# Mutational analysis of a minibinder against a bacterial DUF3052 domain-containing protein

Target sequence: MGQEVVCFAELGGHREKGRALLETSEIVFRGASRKFRLKIPFAKIRSARAFDGELRLKTPDGEAVFTLGAAAEKWLDKIKNPKPRLDKLGVKPGASVVLVGSFETDFLDEFRGRTRATSSAKTPGTCDSIFFAADASKDLARVAPLAKTMKGPAALWIVYPKGQKAVTENDVIAAGRKAGLKDVRVVAFSPTHTALKFVIPLAQR

Starting binder sequence: MSDEEMVAALKKRVFEILKQTKGEDEAKAEADKLVDFYYKKFKGKGMSSRDVRKELKDVDNDEVADEMVFAFSGLN

In silico complex, binder last:
Amino acid sequence: MGQEVVCFAELGGHREKGRALLETSEIVFRGASRKFRLKIPFAKIRSARAFDGELRLKTPDGEAVFTLGAAAEKWLDKIKNPKPRLDKLGVKPGASVVLVGSFETDFLDEFRGRTRATSSAKTPGTCDSIFFAADASKDLARVAPLAKTMKGPAALWIVYPKGQKAVTENDVIAAGRKAGLKDVRVVAFSPTHTALKFVIPLAQR
Amino acid sequence: MSDEEMVAALKKRVFEILKQTKGEDEAKAEADKLVDFYYKKFKGKGMSSRDVRKELKDVDNDEVADEMVFAFSGLN
């Protein structure tokens, strides 16, 4: 979950108060009317500037203006210098990472130059991060066995499809909690998937 | 685990995280200040992990925020 600011947003001659959210790779706006919504991927921003408390983003759909006040400069900096996905996922250089399930090549390629990720059913107890692809509710049955391999500050990231009836966020949270874990962070993994971070209880760490 | 024990453990954990990028005295002072402040804010609220995380927007260190979400979500 990124930063959230109550502000006015304007696009295409329409201006409305609402909530702006700065996500990993996009800005989302939810207008108070619930009919004015913006989703602006950073990749679609042709230029960005911040001036006098306003963040101005040129997009193919026109110029979007957000009255962010003091946050305008901070948001501009984050748009110009986006945090790499592996940083959002807490993967440090040299970390021991295990991948369980299928992941797209763009994610796999991001590990090059940072650490070696092992694709395996084997999950050693010294692993720093486990990434588990749960594409269907039946896949969640594997959460308990994976949790049993975790030690100390290890993290289990469950990666699941956005907006799918077969696997909901509540299903994922319930599976993690049933396995004795606790959810602590949500990250937009990709345009199609969300990642939820689970850790073991503090007393066990 | 009592709230007192949880707060002490959390302070130690936050201190170890902050020490990675800060001096020892600064990390200790910040850990104590952050944990005490947010404990008072969340005690008795019973807030979800997601809602606790939203209230930690000013905590720039994600690992610190993770530890605080863990400790303070569902806190009665």
């Amino acid at each position: 979950m990124g930063q959230e600011v109550v502000c006015f947003a304007e696009l295409g001659g329409h201006r409305e108060k609402g909530r702006a959210l700065l996500e990993t790779s996009e800005i989302v706006f939810r207008g108070a009317s619930r009919k004015f919504r913006l989703k602006i991927p950073f990749a679609k921003i042709r230029s960005a500037r911040a001036f006098d408390g306003e963040l101005r983003l040129k997009t193919p759909d026109g110029e979007a203006v957000f009255t962010l006040g003091a946050a305008a400069e901070k948001w501009l900096d984050k748009i110009k210098n986006p945090k790499p996905r592996l940083d959002k996922l807490g993967v440090k250089p040299g970390a021991s990472v295990v991948l369980v399930g299928s992941f797209e090549t763009d994610f796999l390629d991001e590990f090059r130059g940072r650490t070696r990720a092992t694709s395996s059913a084997k999950t050693p107890g010294t692993c720093d991060s486990i990434f588990f692809a749960a594409d269907a509710s039946k896949d969640l049955a594997r959460v308990a066995p994976l949790a049993k391999t975790m030690k100390g500050p290890a993290a289990l990231w469950i990666v699941y499809p956005k907006g799918q009836k077969a696997v909901t966020e509540n299903d994922v949270i319930a599976a993690g909690r049933k396995a004795g874990l606790k959810d602590v962070r949500v990250v937009a993994f990709s345009p199609t998937h969300t990642a939820l971070k689970f850790v073991i209880p503090l007393a066990q760490r | 685990m009592s709230d007192e024990e949880m707060v002490a453990a959390l302070k130690k954990r936050v201190f170890e995280i902050l020490k990675q990028t800060k001096g020892e005295d600064e990390a200790k002072a910040e850990a104590d200040k952050l944990v005490d402040f947010y404990y008072k804010k969340f005690k008795g609220k019973g807030m979800s992990s997601r809602d606790v995380r939203k209230e930690l927007k000013d905590v720039d260190n994600d690992e610190v925020a993770d530890e605080m979400v863990f400790a303070f979500s569902g806190l009665n």

All structures and effects on binding described here come from a structure prediction model, so they are plausible estimates and not measurements.

## Helices 3 and 4 and their charged partners

In step 1, Ser49Thr in binder helix 3 is predicted to be very harmful. Ser49 lies against target Asp183 and hydrogen bonds to its backbone and to target Arg177. With threonine, the binder cannot be placed reliably. The hydroxyl is retained, so the added methyl group may crowd the site or turn the hydroxyl away from its partners.

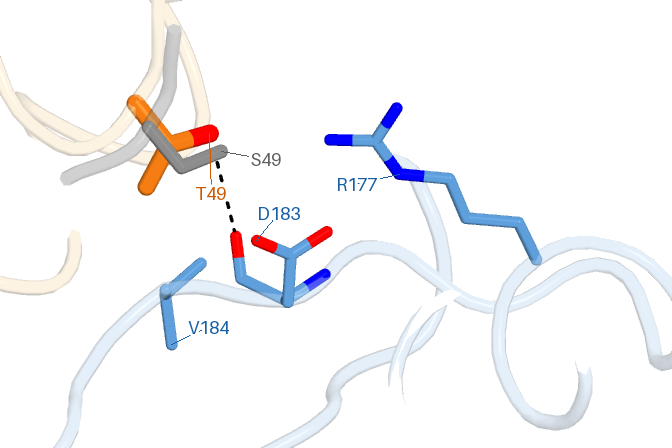
Ser49Thr, with the old side chain in gray, the new one in orange, and target Arg177, Asp183 and Val184 in blue. Dashes in these pictures mark polar contacts in a single prediction; a bond that most other predictions lack is treated as absent in the text.

Step 2 introduces Glu63Gly in helix 4, and predicted affinity falls sharply. Glu63 forms a salt bridge with target Lys92, whereas the variant has no dependable binding mode. Glycine removes the charge and tends to loosen helices, and either effect could contribute.

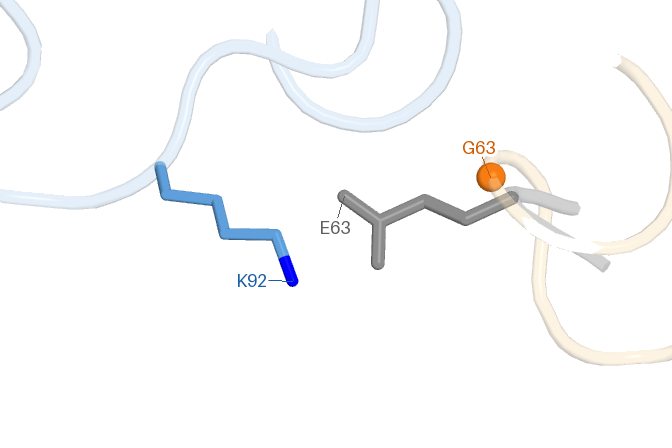
Glu63Gly beside target Lys92.

Step 3, Glu63Asp, gives a predicted gain. Aspartate keeps the salt bridge to target Lys92 and adds one to target Arg185, suggesting that the shorter side chain holds its charge better between these basic residues. Elsewhere, binder Met1 comes to rest on target Leu202. Asp63 enters the parent sequence, on which subsequent mutations are made.

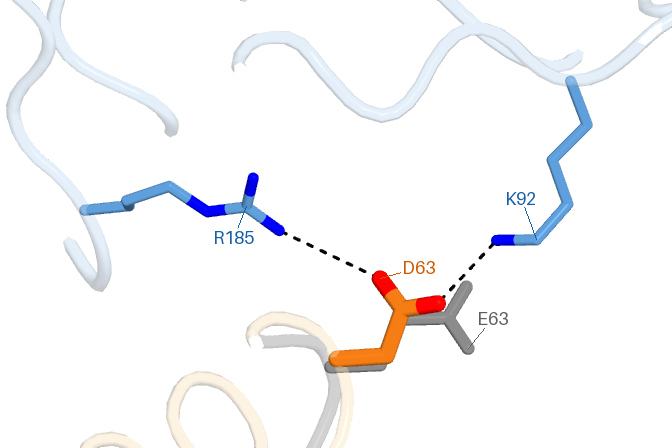
Glu63Asp with target Lys92 and Arg185.

In step 4, Arg53Leu in helix 3 brings a large predicted loss. Arg53 hydrogen bonds to the backbone of target Val184 and lies against target Arg185 despite their like charges. The variant yields no trustworthy complex. Leucine removes the repulsion, but the hydrogen bond and reach of arginine apparently matter more.

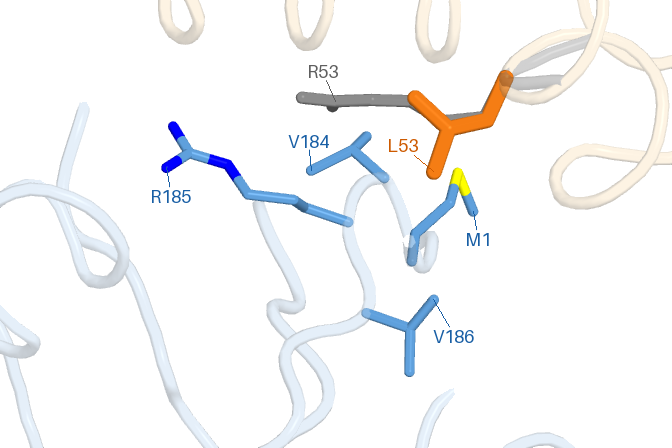
Arg53Leu overlaid on the earlier design's pose, with target Met1, Val184, Arg185 and Val186.

Arg50Phe, in step 5, is predicted to be strongly harmful. Arg50 pairs with target Glu169, and with phenylalanine the binder's placement becomes uncertain. The lost salt bridge need not be the cause, since a bulky, rigid ring may itself fit poorly at this polar site.

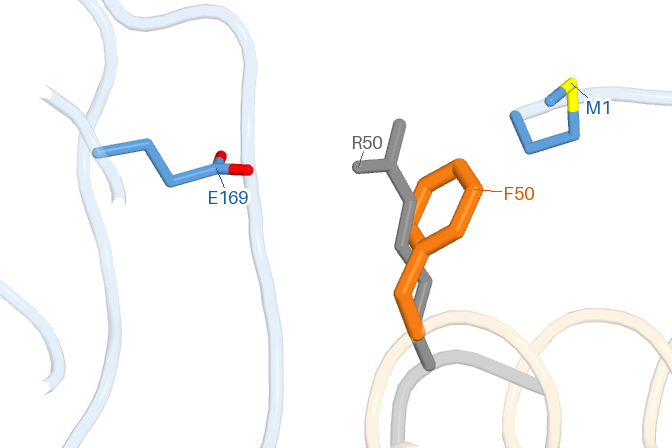
Arg50Phe near target Met1 and Glu169.

With Asp66His in step 6, predicted affinity falls steeply. From helix 4, Asp66 sits against target Val184 and Arg185 and forms salt bridges with target Arg185 and Lys197. No reliable arrangement emerges for histidine, which is larger and mostly neutral and probably cannot satisfy this basic patch.

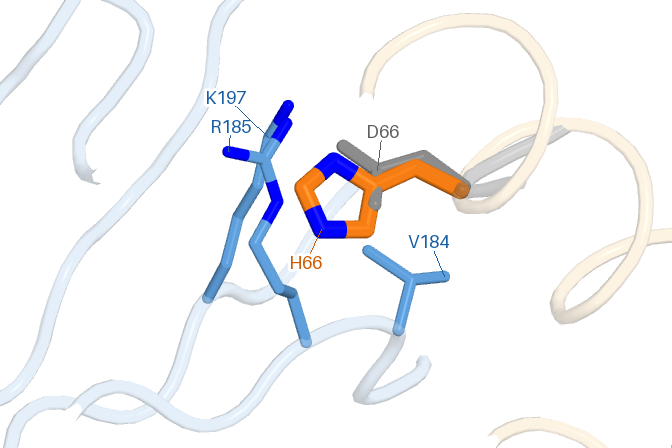
Asp66His overlaid on the earlier design's pose, with target Val184, Arg185 and Lys197.

## The surface around target Leu202

Step 7, Ala9Leu in binder helix 1, is predicted to be helpful. Alanine makes no lasting contact, while leucine reaches Leu202 and Ala203 in a target loop, and binder Met1 gives up its contact with Leu202. The longer side chain plausibly covers exposed nonpolar surface. Leu9 joins Asp63 in the parent sequence.

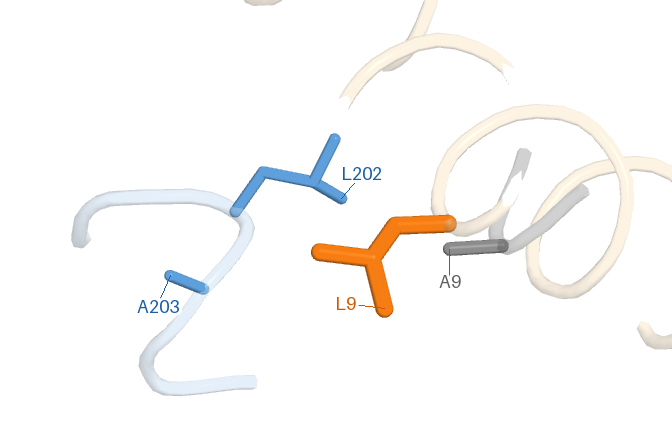
Ala9Leu with target Leu202 and Ala203.

In step 8, Phe70Ile in helix 4 produces a large predicted loss. The phenylalanine spreads across target Lys182, Val184, Val199, Ile200, Pro201 and Leu202. Isoleucine keeps the hydrogen bond from its backbone to Lys182 but rests only against Val199 and Leu202. Binder Ser49 also loses its hydrogen bond to target Arg177, and binder Ser73 lets go of target Lys182. A short, β-branched side chain may span this site poorly and unsettle the surrounding contacts.

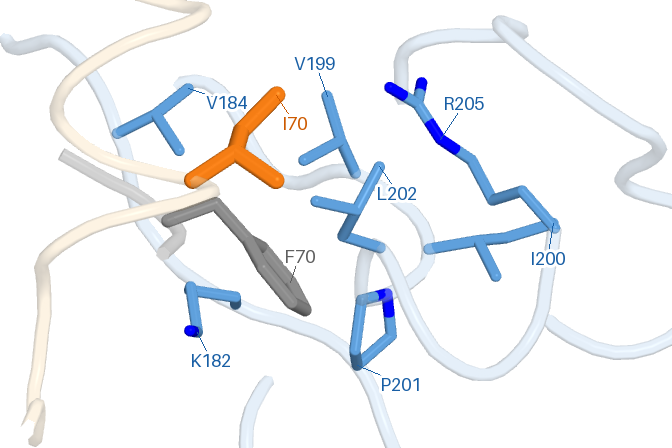
Phe70Ile among target Lys182, Val184, Val199, Pro201 and Leu202.

Step 9 makes Phe70Glu, and predicted affinity rises. Glutamate preserves the backbone hydrogen bond to target Lys182, lies against target Lys182, Val184, Val199 and Pro201, and adds a hydrogen bond to the backbone of target Leu202. Its unbranched stem seems to replace much of the ring's packing, while its carboxylate suits a backbone amide in basic surroundings. Relative to the parent, binder Leu10 also gains contact with target Leu202, binder Asp66 with target Lys197, and binder Asp62 forms a salt bridge to target Arg185. Glu70 is carried forward.

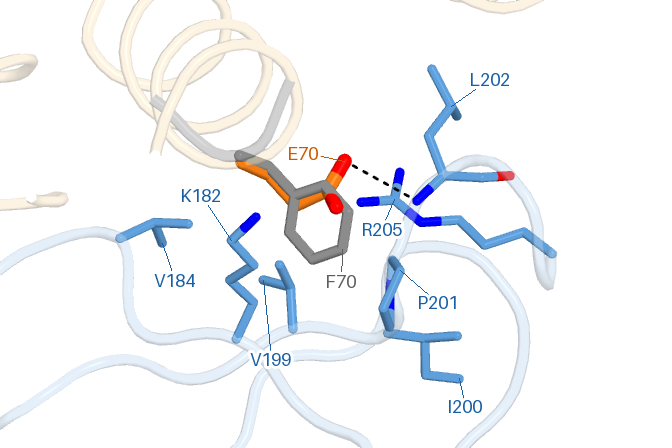
Phe70Glu among target Lys182, Val184, Val199, Pro201 and Leu202.

Glu70Lys, in step 10, is predicted to be very harmful. The glutamate's packing and hydrogen bonds give way to a complex with no well-defined geometry. Lysine cannot accept a hydrogen bond from the target Leu202 backbone, and nearby target Lys182 and Arg205 probably repel it.

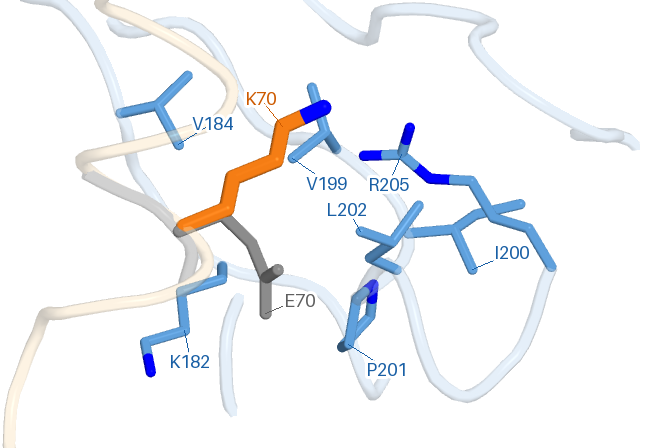
Glu70Lys overlaid on the earlier design's pose, with target Lys182, Val184, Leu202 and Arg205.

In step 11, Leu10Ile in helix 1 gives a predicted loss. Both isomers contact target Leu202, so the difference may be indirect. Binder Glu70 trades packing against target Lys182 for Leu202, and binder Asp66 no longer lies against target Lys197. Branching close to the backbone may alter how the helices sit together.

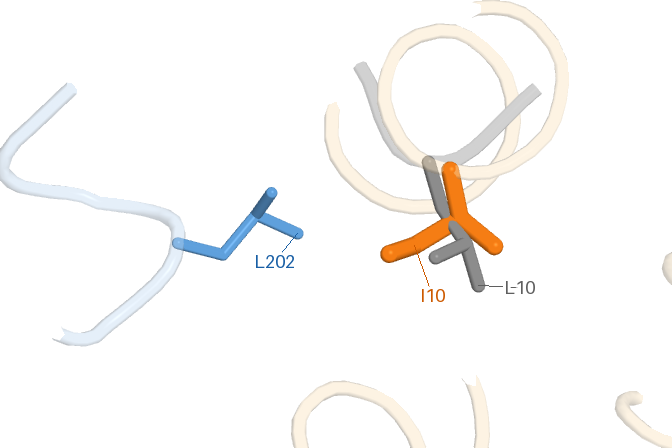
Leu10Ile beside target Leu202.

## Helix 3 and the adjoining loop

Step 12, Lys57Arg, is predicted to be harmless but brings no gain. Lys57, in a binder loop, has no persistent target partner, and arginine only grazes target Glu4. The position appears peripheral, and the parent sequence keeps lysine.

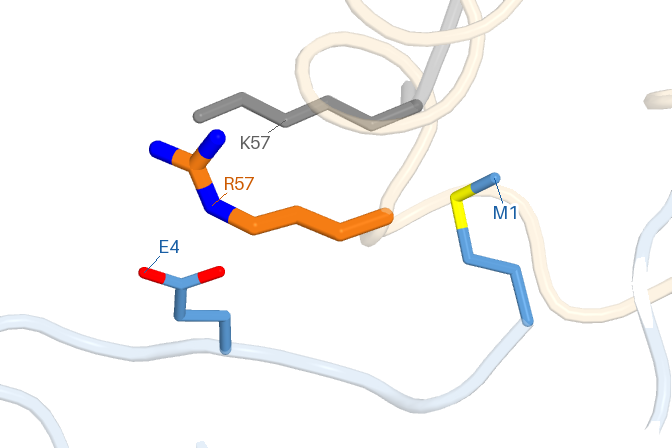
Lys57Arg near target Met1 and Glu4.

With Arg50Ser in step 13, predicted affinity is essentially unchanged. Serine gives up the salt bridge to target Glu169 and finds no stable replacement, so that bridge looks dispensable. This points to the ring as the problem in Arg50Phe, although that mutation was made in an earlier parent. Arg50 is retained.

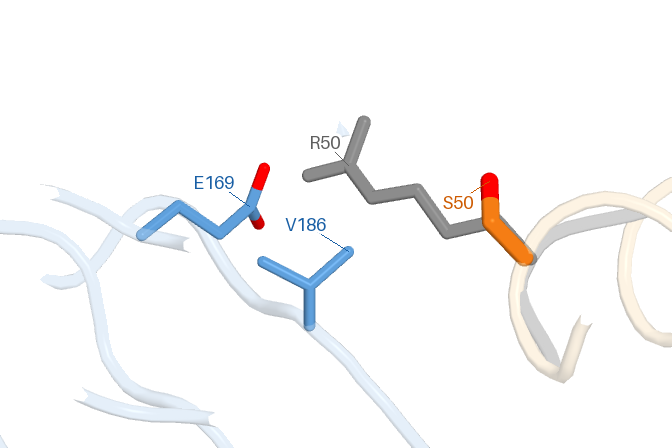
Arg50Ser with target Glu169 and Val186.

## The target loop bearing Leu202 and Arg205

In step 14, Glu67Asp in helix 4 is predicted to be harmful. Both acids form a salt bridge with target Arg205. Binder Glu70 gains packing against target Leu202, while binder Asp66 loses it against target Lys197. The shorter side chain may pull on the helix to keep its bridge, but the contacts do not clearly explain the result.

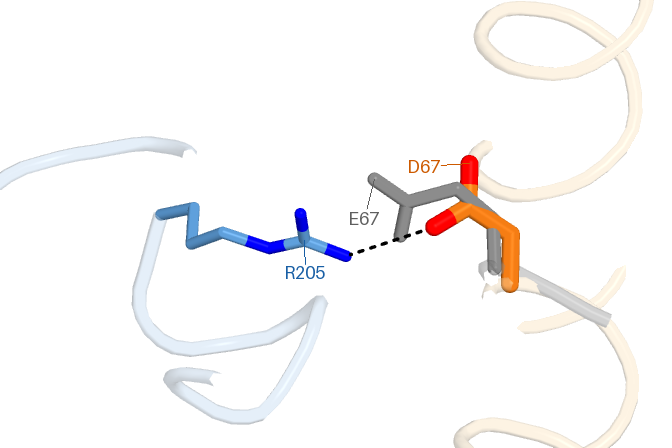
Glu67Asp beside target Arg205.

Step 15, Glu67Leu, leads to a predicted loss. The salt bridge disappears, and leucine merely brushes target Leu202 and Arg205. Binder Glu70 now pairs with Arg205 and leans on Leu202, leaving target Val184 and Val199. Binder Arg13 gains a hydrogen bond to the Arg205 backbone, and binder Asp66 loses its packing against target Lys197. Glu67 may therefore serve partly to occupy Arg205, letting Glu70 stay against the valines.

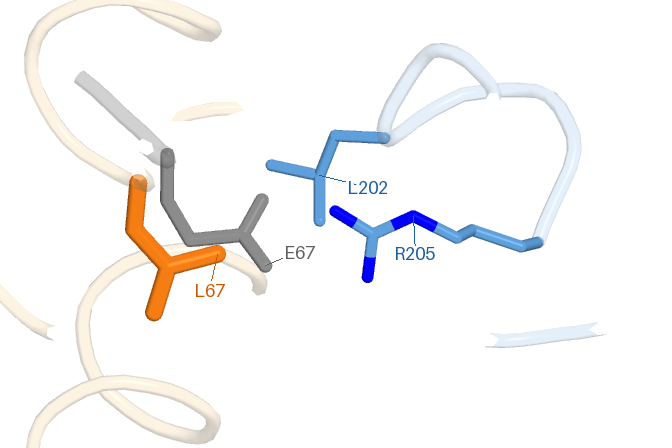
Glu67Leu with target Leu202 and Arg205.

For Leu10Phe in step 16, predicted affinity falls sharply. Leucine rests on target Leu202, whereas phenylalanine hardly meets it, and the binder shifts. Binder Arg53 loses its hydrogen bond to the target Val184 backbone, binder Ser49 rearranges against target Asp183 and Val184, and the backbone of binder Gly46 bonds to target Arg177. The ring is probably too bulky for the parent's arrangement.

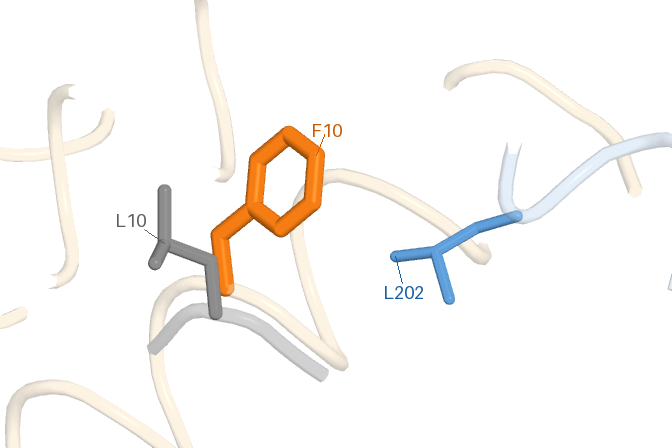
Leu10Phe beside target Leu202, with the old binder overlaid on the new pose.

## The target strand at Val184

In step 17, Arg53Lys causes a large predicted loss. Arginine's contacts with target Val184 and Arg185 vanish, and the binder docks differently, with lysine against target Met1. Together with Arg53Leu, this suggests that neither positive charge nor nonpolar bulk can replace the guanidinium group's hydrogen bond to the strand.

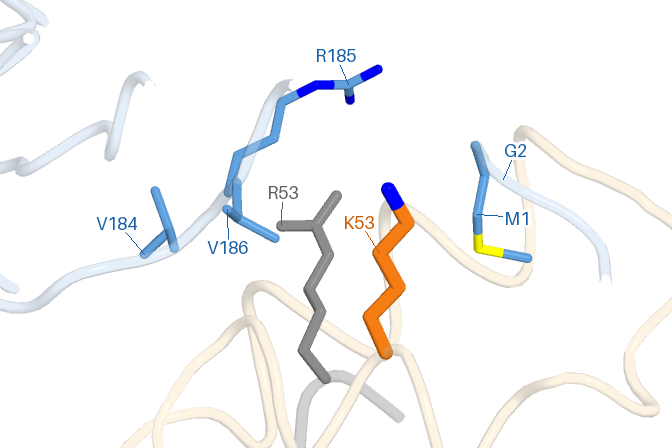
Arg53Lys with target Met1, Gly2, Val184, Arg185 and Val186.

## The interface as a whole

The best design combines Ala9Leu, Glu63Asp and Phe70Glu. It shows a large predicted gain over the starting binder, and its interface is modelled with confidence.

Final binder sequence: MSDEEMVALLKKRVFEILKQTKGEDEAKAEADKLVDFYYKKFKGKGMSSRDVRKELKDVDNDDVADEMVEAFSGLN

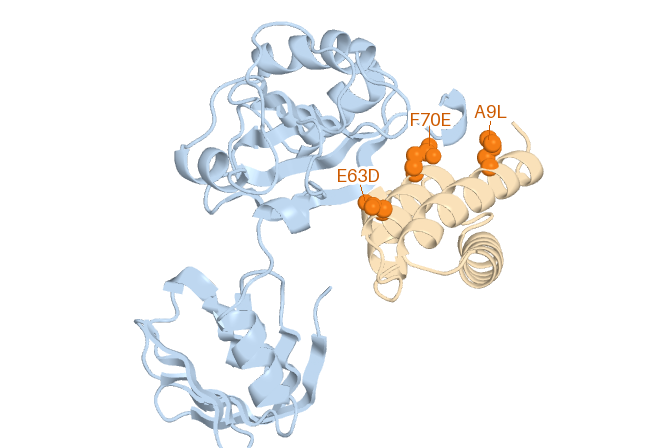
The final complex, with the target in pale blue, the binder in pale orange, and the side chains that differ from the start as orange spheres.

The predictions favor an acidic helix 4 facing the target's lysines and arginines, with side-chain length matched to each site. Aspartate is preferred at binder position 63, between target Lys92 and Arg185, and glutamate at 67, opposite target Arg205. Binder Asp66 engages target Arg185 and Lys197. At position 70, glutamate is favored even over phenylalanine, apparently because it combines packing with a hydrogen bond to the target Leu202 backbone.

On helix 3, the predictions favor a small serine at 49 and arginine at 53, which bond to the target backbone at Asp183 and Val184. On helix 1, they favor leucines at 9 and 10 against target Leu202. Binder position 50 tolerates serine, and 57 tolerates arginine.

They disfavor β-branched residues at binder positions 10, 49 and 70, phenylalanine at 10 and 50, leucine or lysine at 53, loss of the acid at 63, 66 or 67, and a positive charge at 70.